Interviewer: The target is an acetyltransferase from Halobacteriovorax marinus: MDLKISKSFNQNAIATLYKNKHDLKLAFPSAKYPVDMKDWHDWIEKTESENFSLLWENKDGFISHLAIKSFREKPGIVYLCFFIIDEKYRGKGLSSKILDDAYRFVREELSKSELWLVVDPKNKKAFNIYLNEGFKVIDEREAGLRMMKQL

The starting binder is a nanobody, numbered sequentially along its chain: QVQLVESGGGLVQAGGSLRLSCAASGNLFDSNLMGWYRQTPGSQRELVATIVGPGNRYAGNTNYVDSVKGRFTISGDNAKNTVYLQMSSLKPEDTAVYYCNLDELLGRGAFIKFYWGQGTQVTVSS

Backbone model:
């Protein structure tokens, strides 16, 4: 599978990966369903941060997507957002390999040392994936649990 | 307006100890995450330690970068709205400017506001 990194979202990838309303609500609760690219463009074009779309694909289609948000005011820290694996690729042990690619991008291309995220504690599968990846719970916010991994 | 005031830096010999203090104005430590970062010339600021404020469900939770575990201790004094970094068994590689940091979540977590102190120099001589 190939990783493609961009400063903008691929519309076909987002529409395909988020065809299920439940998946969209877990990843981007405030976004409209069906996918409305205005929500995604507004998010990635925020001026207080530098944002990246990471897309994994093969010849058969889109496998996974996540976004990286790097805040200009807090060097060394980035947030992992919108992590999704396409339904037909779930339960195959791909999350670790996908996340390892993301860690390498953050360390080597962005020169950042901390990866943060917020996960809904009701999303047990995602929470367990992050625990197994070495993320630790930092605190609880209204949007869910904030977790951090030192890279 | 939020202000973070660091103190306690200085020159110390290897193996020595220092205690850094960071007083936060406006009672913002209560529900927020505070911590210490450090920076050497030509590098990015790096995490040292964090502590969760007393009004959070996870109050008192701490996190440390591996290189300081067992040597540094972060703590809070709720009455003084102050966070401390007790540094022990100091090494020359701990030499850096130490910055106090506070993360404030706004808009029900949709926005993060970061606050930094001016920094305090710690120099560890061999």
């Amino acid at each position: 599978m190939d990783l493609k990194i961009s400063k903008s979202f691929n519309q076909n990838a987002i529409a395909t990966l988020y065809k299920n309303k439940h998946d969209l609500k877990l990843a981007f609760p405030s976004a409209k369903y069906p996918v409305d690219m205005k929500d995604w463009h507004d998010w990635i074009e925020k001026t207080e941060s530098e944002n990246f779309s990471l897309l994994w694909e093969n010849k058969d289609g889109f496998i996974s997507h996540l976004a990286i948000k790097s805040f200009r005011e807090k060097p060394g820290i980035v947030y992992l957002c919108f992590f999704i694996i396409d339904e037909k690729y779930r339960g195959k042990g791909l999350s670790s390999k996908i996340l390892d690619d993301a860690y390498r991008f953050v360390r080597e291309e962005l020169s950042k040392s901390e990866l943060w995220l917020v996960v809904d504690p009701k999303n047990k599968k995602a929470f367990n994936i992050y625990l197994n990846e070495g993320f630790k719970v930092i605190d609880e916010r209204e949007a869910g649990l904030r977790m951090m991994k030192q890279l | 307006q939020v202000q973070l005031v660091e103190s306690g830096g200085g020159l110390v010999q290897a193996g020595g100890s220092l205690r850094l203090s960071c007083a936060a104005s406006g009672n913002l430590f209560d529900s927020n995450l505070m911590g210490w970062y450090r920076q050497t010339p030509g590098s990015q600021r790096e995490l040292v330690a964090t502590i969760v404020g007393p009004g959070n469900r996870y109050a008192g939770n701490t996190n440390y970068v591996d290189s300081v575990k067992g040597r540094f201790t972060i703590s809070g004094d709720n009455a003084k709205n102050t966070v401390y970094l007790q540094m022990s068994s100091l090494k020359p590689e701990d030499t850096a400017v130490y910055y106090c940091n506070l993360d404030e979540l706004l808009g029900r977590g949709a926005f993060i506001k970061f606050y930094w102190g001016q920094g305090t120099q710690v120099t560890v001589s061999s």

Where does it sit?

Designer: The nanobody's CDR2 lies along target strand residues V137 to E140, and CDR1 touches W116 and I138. CDR3 reaches the target's aromatic F71 and Y79 and its basic K74, R141 and R146. Every structure and outcome here is computed, with nothing measured.

Interviewer: How do D30S and N32G, both in CDR1, affect the bound state?

Designer: It is predicted to be stabilised, and this variant becomes the current lead. Position 30 has no lasting contact either way, while G32 grazes target R141, which N32 does not. Glycine may let the loop settle closer, though the contacts explain little.

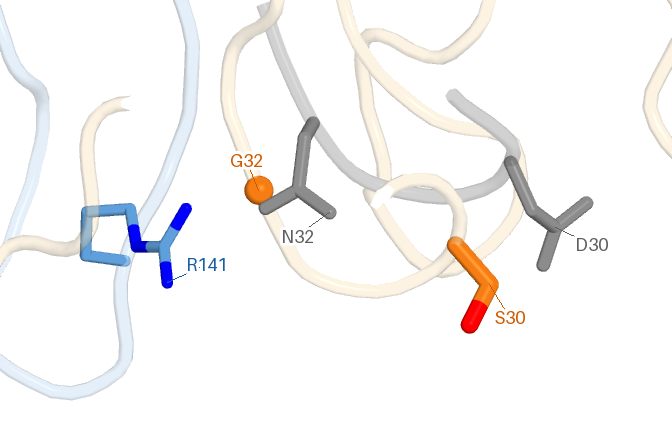
N32G and D30S near target R141, with old side chains gray, new ones orange and target residues blue. Dashes in these pictures mark polar contacts in a single prediction; the description keeps to bonds found in a majority of the models.

Interviewer: Would L105I with G107L, in CDR3, be a step backward?

Designer: Yes, predicted binding worsens. L105 rests against target V118, R141 and R146, and isoleucine, branching nearer the backbone, misses V118. L107 also loses glycine's light touch on target A143. Neither swap is kept.

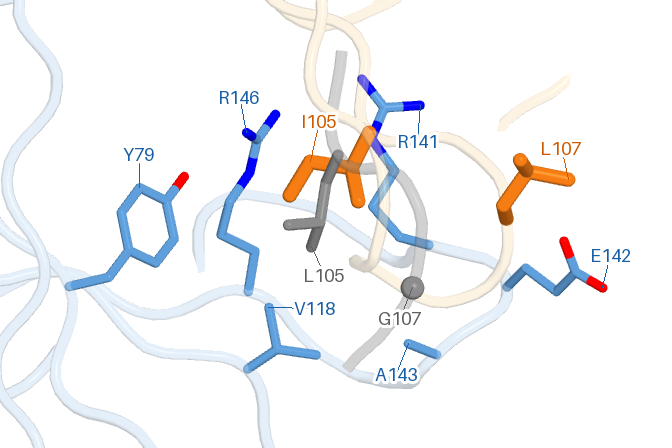
L105I and G107L with target V118, R141, A143 and R146.

Interviewer: Summarise the binding consequence of G109P with F114E, also in CDR3.

Designer: Greatly reduced binding is predicted, with no reliable placement on the target. In the current lead, G109 makes a backbone hydrogen bond to target W43, and F114 lies against target F71 and K74. Proline restricts the backbone and glutamate puts a charge where a ring fits, so either could be responsible.

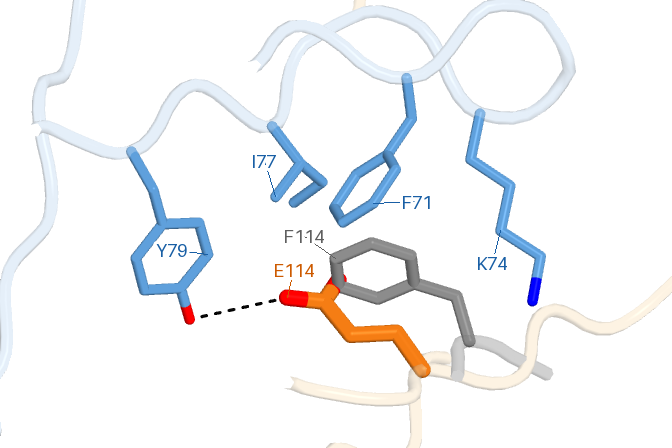
F114E with target F71, K74, I77 and Y79.

Interviewer: Is binding lost with D103L and R108Y in CDR3?

Designer: Yes, it is expected to fall sharply, and no convincing complex emerges. D103 forms a salt bridge with target R146. R108 forms one with target D120, hydrogen-bonds to the A143 backbone and leans on P29 and V118. The swaps remove both charge pairs at once, so their costs can't be separated.

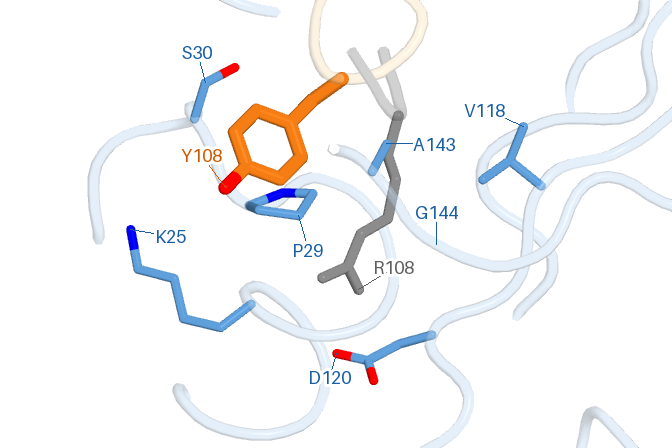
R108Y with target P29, V118, D120 and A143.

Interviewer: What do R57G in CDR2 and R108G do to the bound state?

Designer: The prediction is that they destabilise it. R57's salt bridge to target E140 gives way to a backbone hydrogen bond. G108 keeps only a faint contact with target A143. Glycine replaces neither the reach nor the charge of arginine, and the current lead stands.

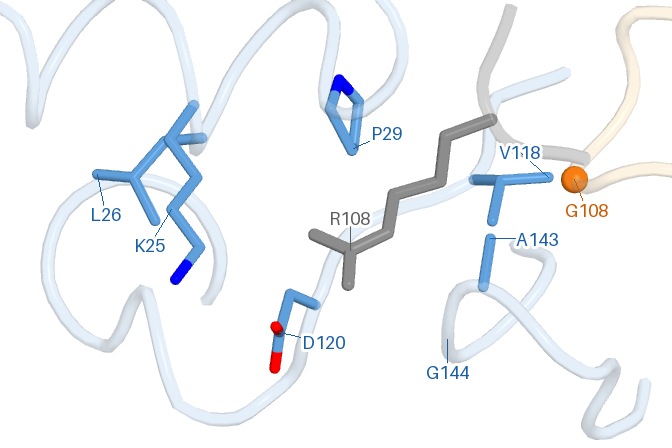
R108G with target P29, V118, D120 and A143.

Interviewer: Would G32K and L33Q, in CDR1, set the binder back?

Designer: Yes, a long way in the prediction, leaving no trustworthy pose. L33 nestles against target W116, I138 and R146, a largely nonpolar contact that probably suits glutamine poorly. Lysine at 32 would also bring bulk and a like charge toward target R141.

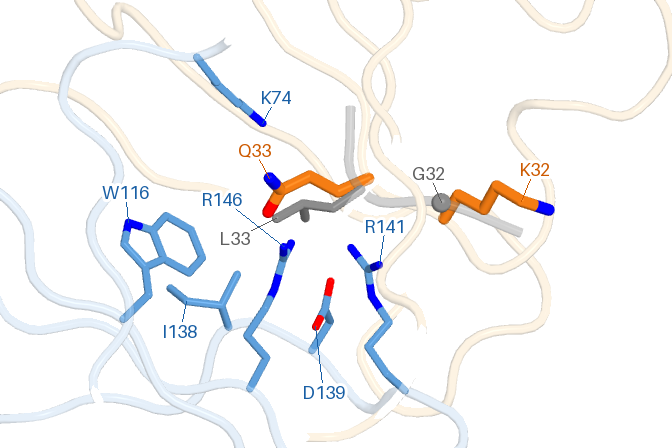
L33Q and G32K with target W116, I138, R141 and R146.

Interviewer: Sum up the effect of Y58G in CDR2 with L105E.

Designer: Much weaker predicted binding, with the complex too uncertain to describe. Y58 covers target V137, D139, E140 and L145, a surface glycine can't fill. Glutamate at 105 might seem to suit target R141 and R146, but it replaces a hydrophobic side chain beside V118. Either change could account for the drop.

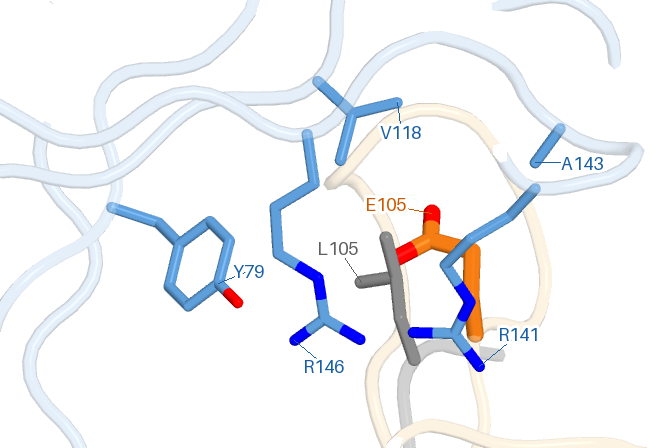
L105E with target V118, R141 and R146.

Interviewer: Do R108D and F111V, in CDR3, cost any binding?

Designer: No, predicted binding is roughly preserved, though the current lead stays. D108 gives up arginine's whole network and just brushes target E142. V111 loses phenylalanine's contacts with target W43 and K46. The contacts don't explain this tolerance, but it cautions against calling R108 essential.

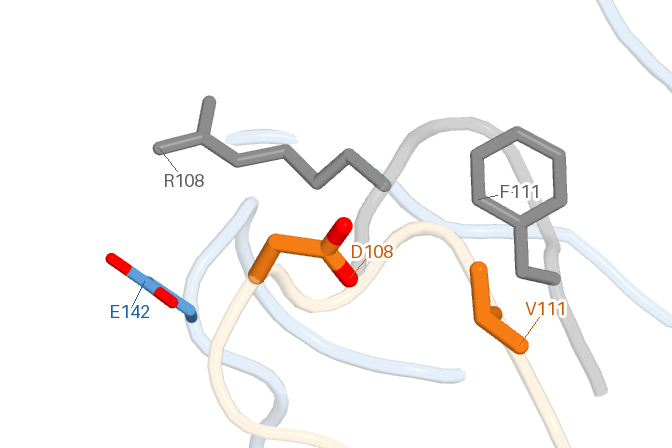
R108D and F111V near target E142, with the old binder overlaid on the new pose.

Interviewer: How does the bound state respond to R57Y with the CDR3 swap A110I?

Designer: It is modelled as less stable. Uncharged Y57 loses the salt bridge and hardly reaches target E140. A110 only skims target T47, K69 and C81, whereas isoleucine settles against W43. That new contact may not make up for the missing charge pair.

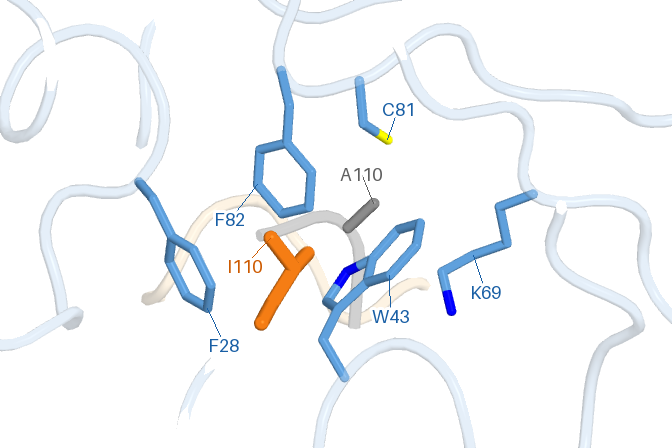
A110I with target W43, K69 and C81.

Interviewer: Would L105V with G107R be a step backward?

Designer: No, the prediction is more like standing still, and neither is adopted. V105 keeps only target R141, and R107 grazes target E142. Binder R108 also leaves target P29, and binder I112 leaves target F71. Since valine is tolerated without reaching V118, that lost contact alone probably doesn't explain the L105I variant.

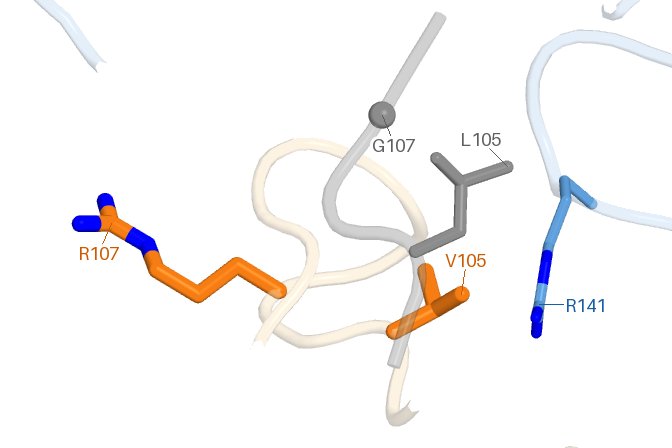
L105V and G107R near target R141, with the old binder overlaid on the new pose.

Interviewer: What is the binding consequence of N56K in CDR2 with G107L?

Designer: Reduced binding, as computed. N56 hydrogen-bonds to the backbone of target E140, while lysine finds no stable partner despite the acidic residues nearby. L107 again makes no lasting contact. Both variants containing it fare worse, so it may share the blame.

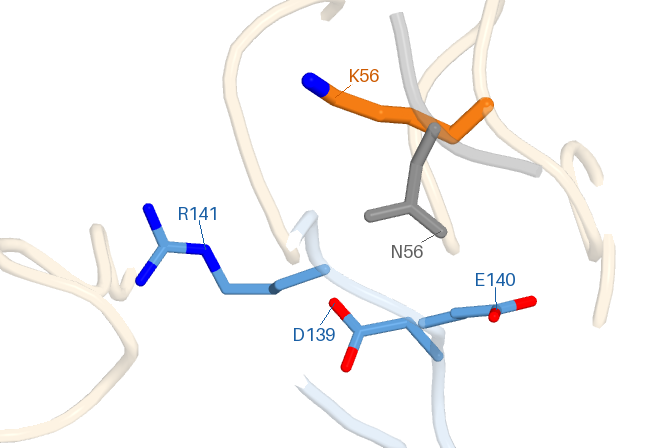
N56K with target D139, E140 and R141.

Interviewer: Is binding lost with N56D and the CDR3 swap Y115S?

Designer: No, a gain is predicted, and both swaps enter the current lead. D56 keeps the hydrogen bond to the target E140 backbone, fits against D139 to R141 and adds a salt bridge with R141. That plausibly outweighs the like charge of target D139. Position 115 has no steady contact before or after. Elsewhere, binder G109 gains a backbone hydrogen bond to target K69 and binder F111 meets target F28, while framework L47 and N63 lose their packing on target E114 and I138.

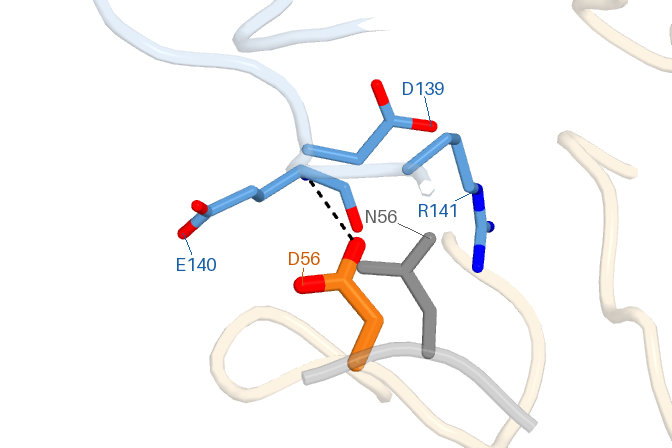
N56D with target D139, E140 and R141.

Interviewer: How would you characterise the bound state with V52D and R57D in CDR2?

Designer: Strongly destabilised, in the prediction. V52 sits against target D139, so aspartate there meets a like charge, although it gains a salt bridge to R141. D57 loses the bridge to target E140, and binder D56 loses its hydrogen bond to that residue's backbone. The loop probably becomes too acidic for this strand.

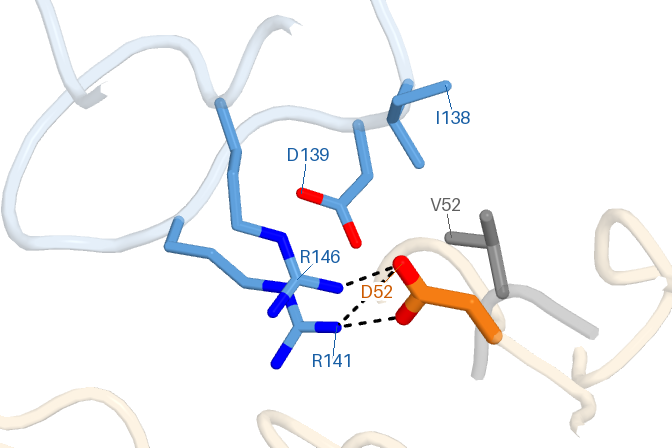
V52D with target I138, D139, R141 and R146.

Interviewer: Would D56N with F111R be a step backward?

Designer: Yes, modelled binding worsens. N56 retains the hydrogen bond to target E140 but loses the R141 salt bridge. R111 leaves the target's F28 and W43 rings and hardly touches E48. The binder shifts, gaining framework contacts while its L105 slips off target V118 and A143. This fits a useful role for D56, though F111R clouds the comparison.

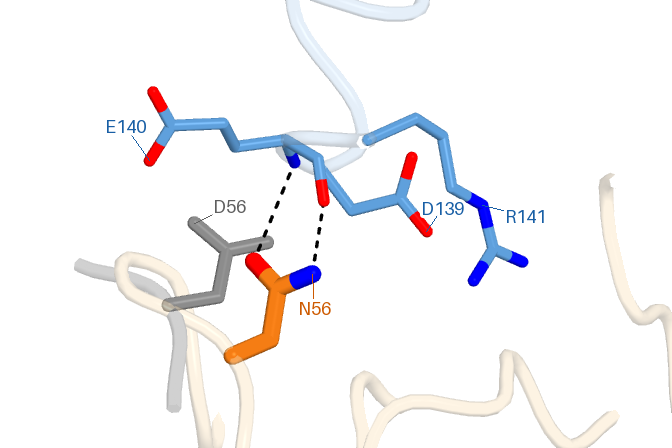
D56N with target D139, E140 and R141.

Interviewer: Summarise what G109P with S115Y does to binding.

Designer: Predicted binding is essentially unaltered, so the current lead remains. P109 keeps the backbone hydrogen bond to target W43, loses the one to K69 and tucks against F28, W43, C81 and F82. Binder D103 and L105 lose their contacts with target R146, and Y115 finds no lasting partner. Tolerance of proline here points toward F114E in the earlier pairing, and tolerance of Y115 suggests that N56D drives the earlier gain. Neither is isolated.

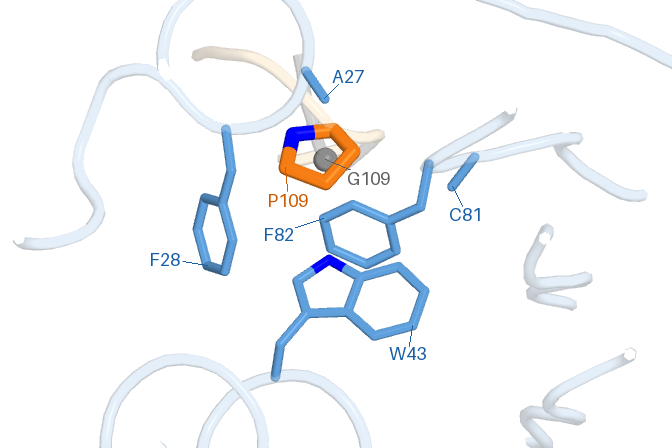
G109P with target F28, W43, C81 and F82.

Interviewer: Is binding lost with S31G in CDR1 and D56R?

Designer: Yes, it is expected to decline. R56 lies along target E140 to E142, but faces R141 with a like charge where aspartate makes a salt bridge. G31 loses serine's marginal contact with the same arginine. The charge reversal seems the likelier cause.

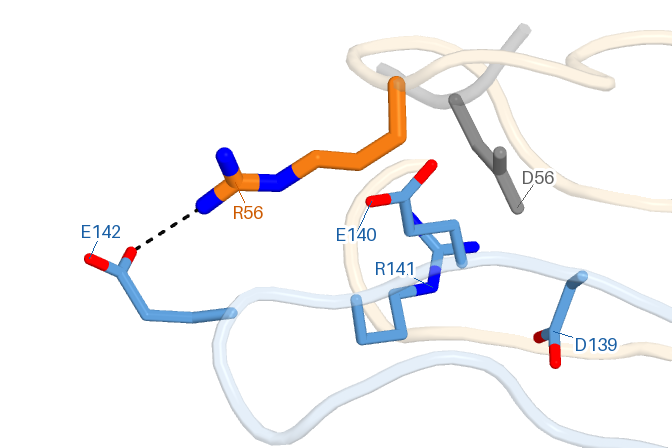
D56R with target D139, E140, R141 and E142.

Interviewer: What is the impact of G53R in CDR2 with G109K on the bound state?

Designer: It is predicted to be greatly destabilised. G53 grazes target R141, whereas R53 has no stable contact. K109 loses the backbone hydrogen bonds to target W43 and K69 and only brushes E142. The binder moves, and its G32 loses a backbone hydrogen bond to target R141. Long, positive side chains may fit poorly at either glycine site.

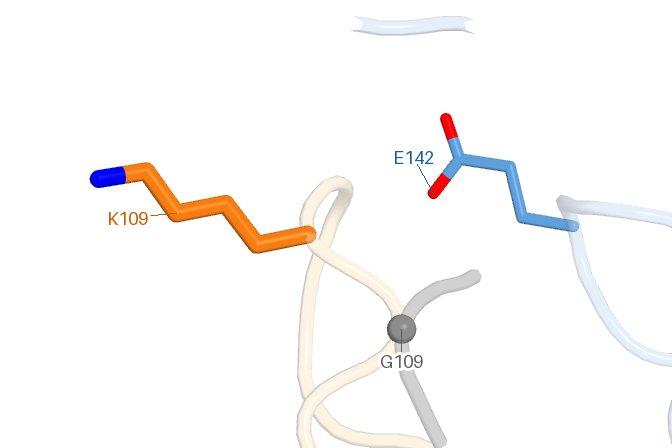
G53R's partner swap, G109K, near target E142, with the old binder overlaid on the new pose.

Interviewer: Which design comes out best overall?

Designer: The one carrying D30S, N32G, N56D and Y115S. It is predicted to bind far better than the start, with moderate confidence in the modelled interface.

Its sequence is: QVQLVESGGGLVQAGGSLRLSCAASGNLFSSGLMGWYRQTPGSQRELVATIVGPGDRYAGNTNYVDSVKGRFTISGDNAKNTVYLQMSSLKPEDTAVYYCNLDELLGRGAFIKFSWGQGTQVTVSS

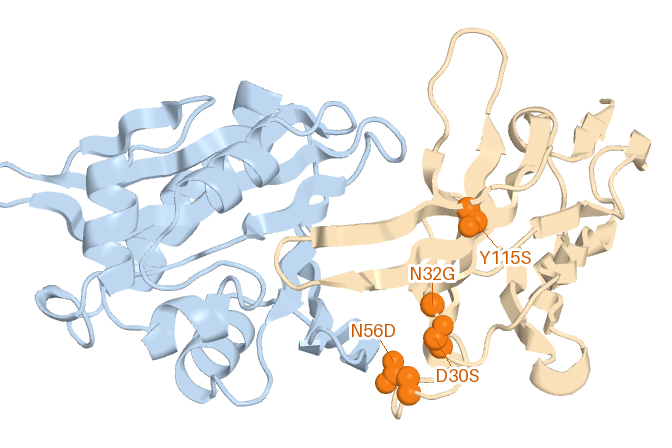
The final complex, with the target pale blue, the binder pale orange and side chains that differ from the start as orange spheres.

Interviewer: What does this target want from a binder?

Designer: The predictions favor closely matched charges along the target's D139 to R141 stretch. On the binder, that means aspartate at 56 for target R141 and arginine at 57 for target E140, flanked by uncharged V52 and aromatic Y58. Binder D103 supplies another acid for target K74 and R146.

They also favor nonpolar contacts: binder L33 against target W116 and I138, a hydrophobic residue at 105, and binder F114 against target F71 and K74. Glycine suits binder positions 32 and 53 near target R141, while 109 accepts glycine or proline. Binder R108 and F111 make good contacts, yet can be replaced together with little predicted change.

Avoid a positive charge at binder 56, further acids at 52 and 57, leucine at 107, long basic side chains at 32, 53 and 109, and polar replacements at 33, 105 and 114. Every swap comes with a partner, so each of these preferences remains an inference.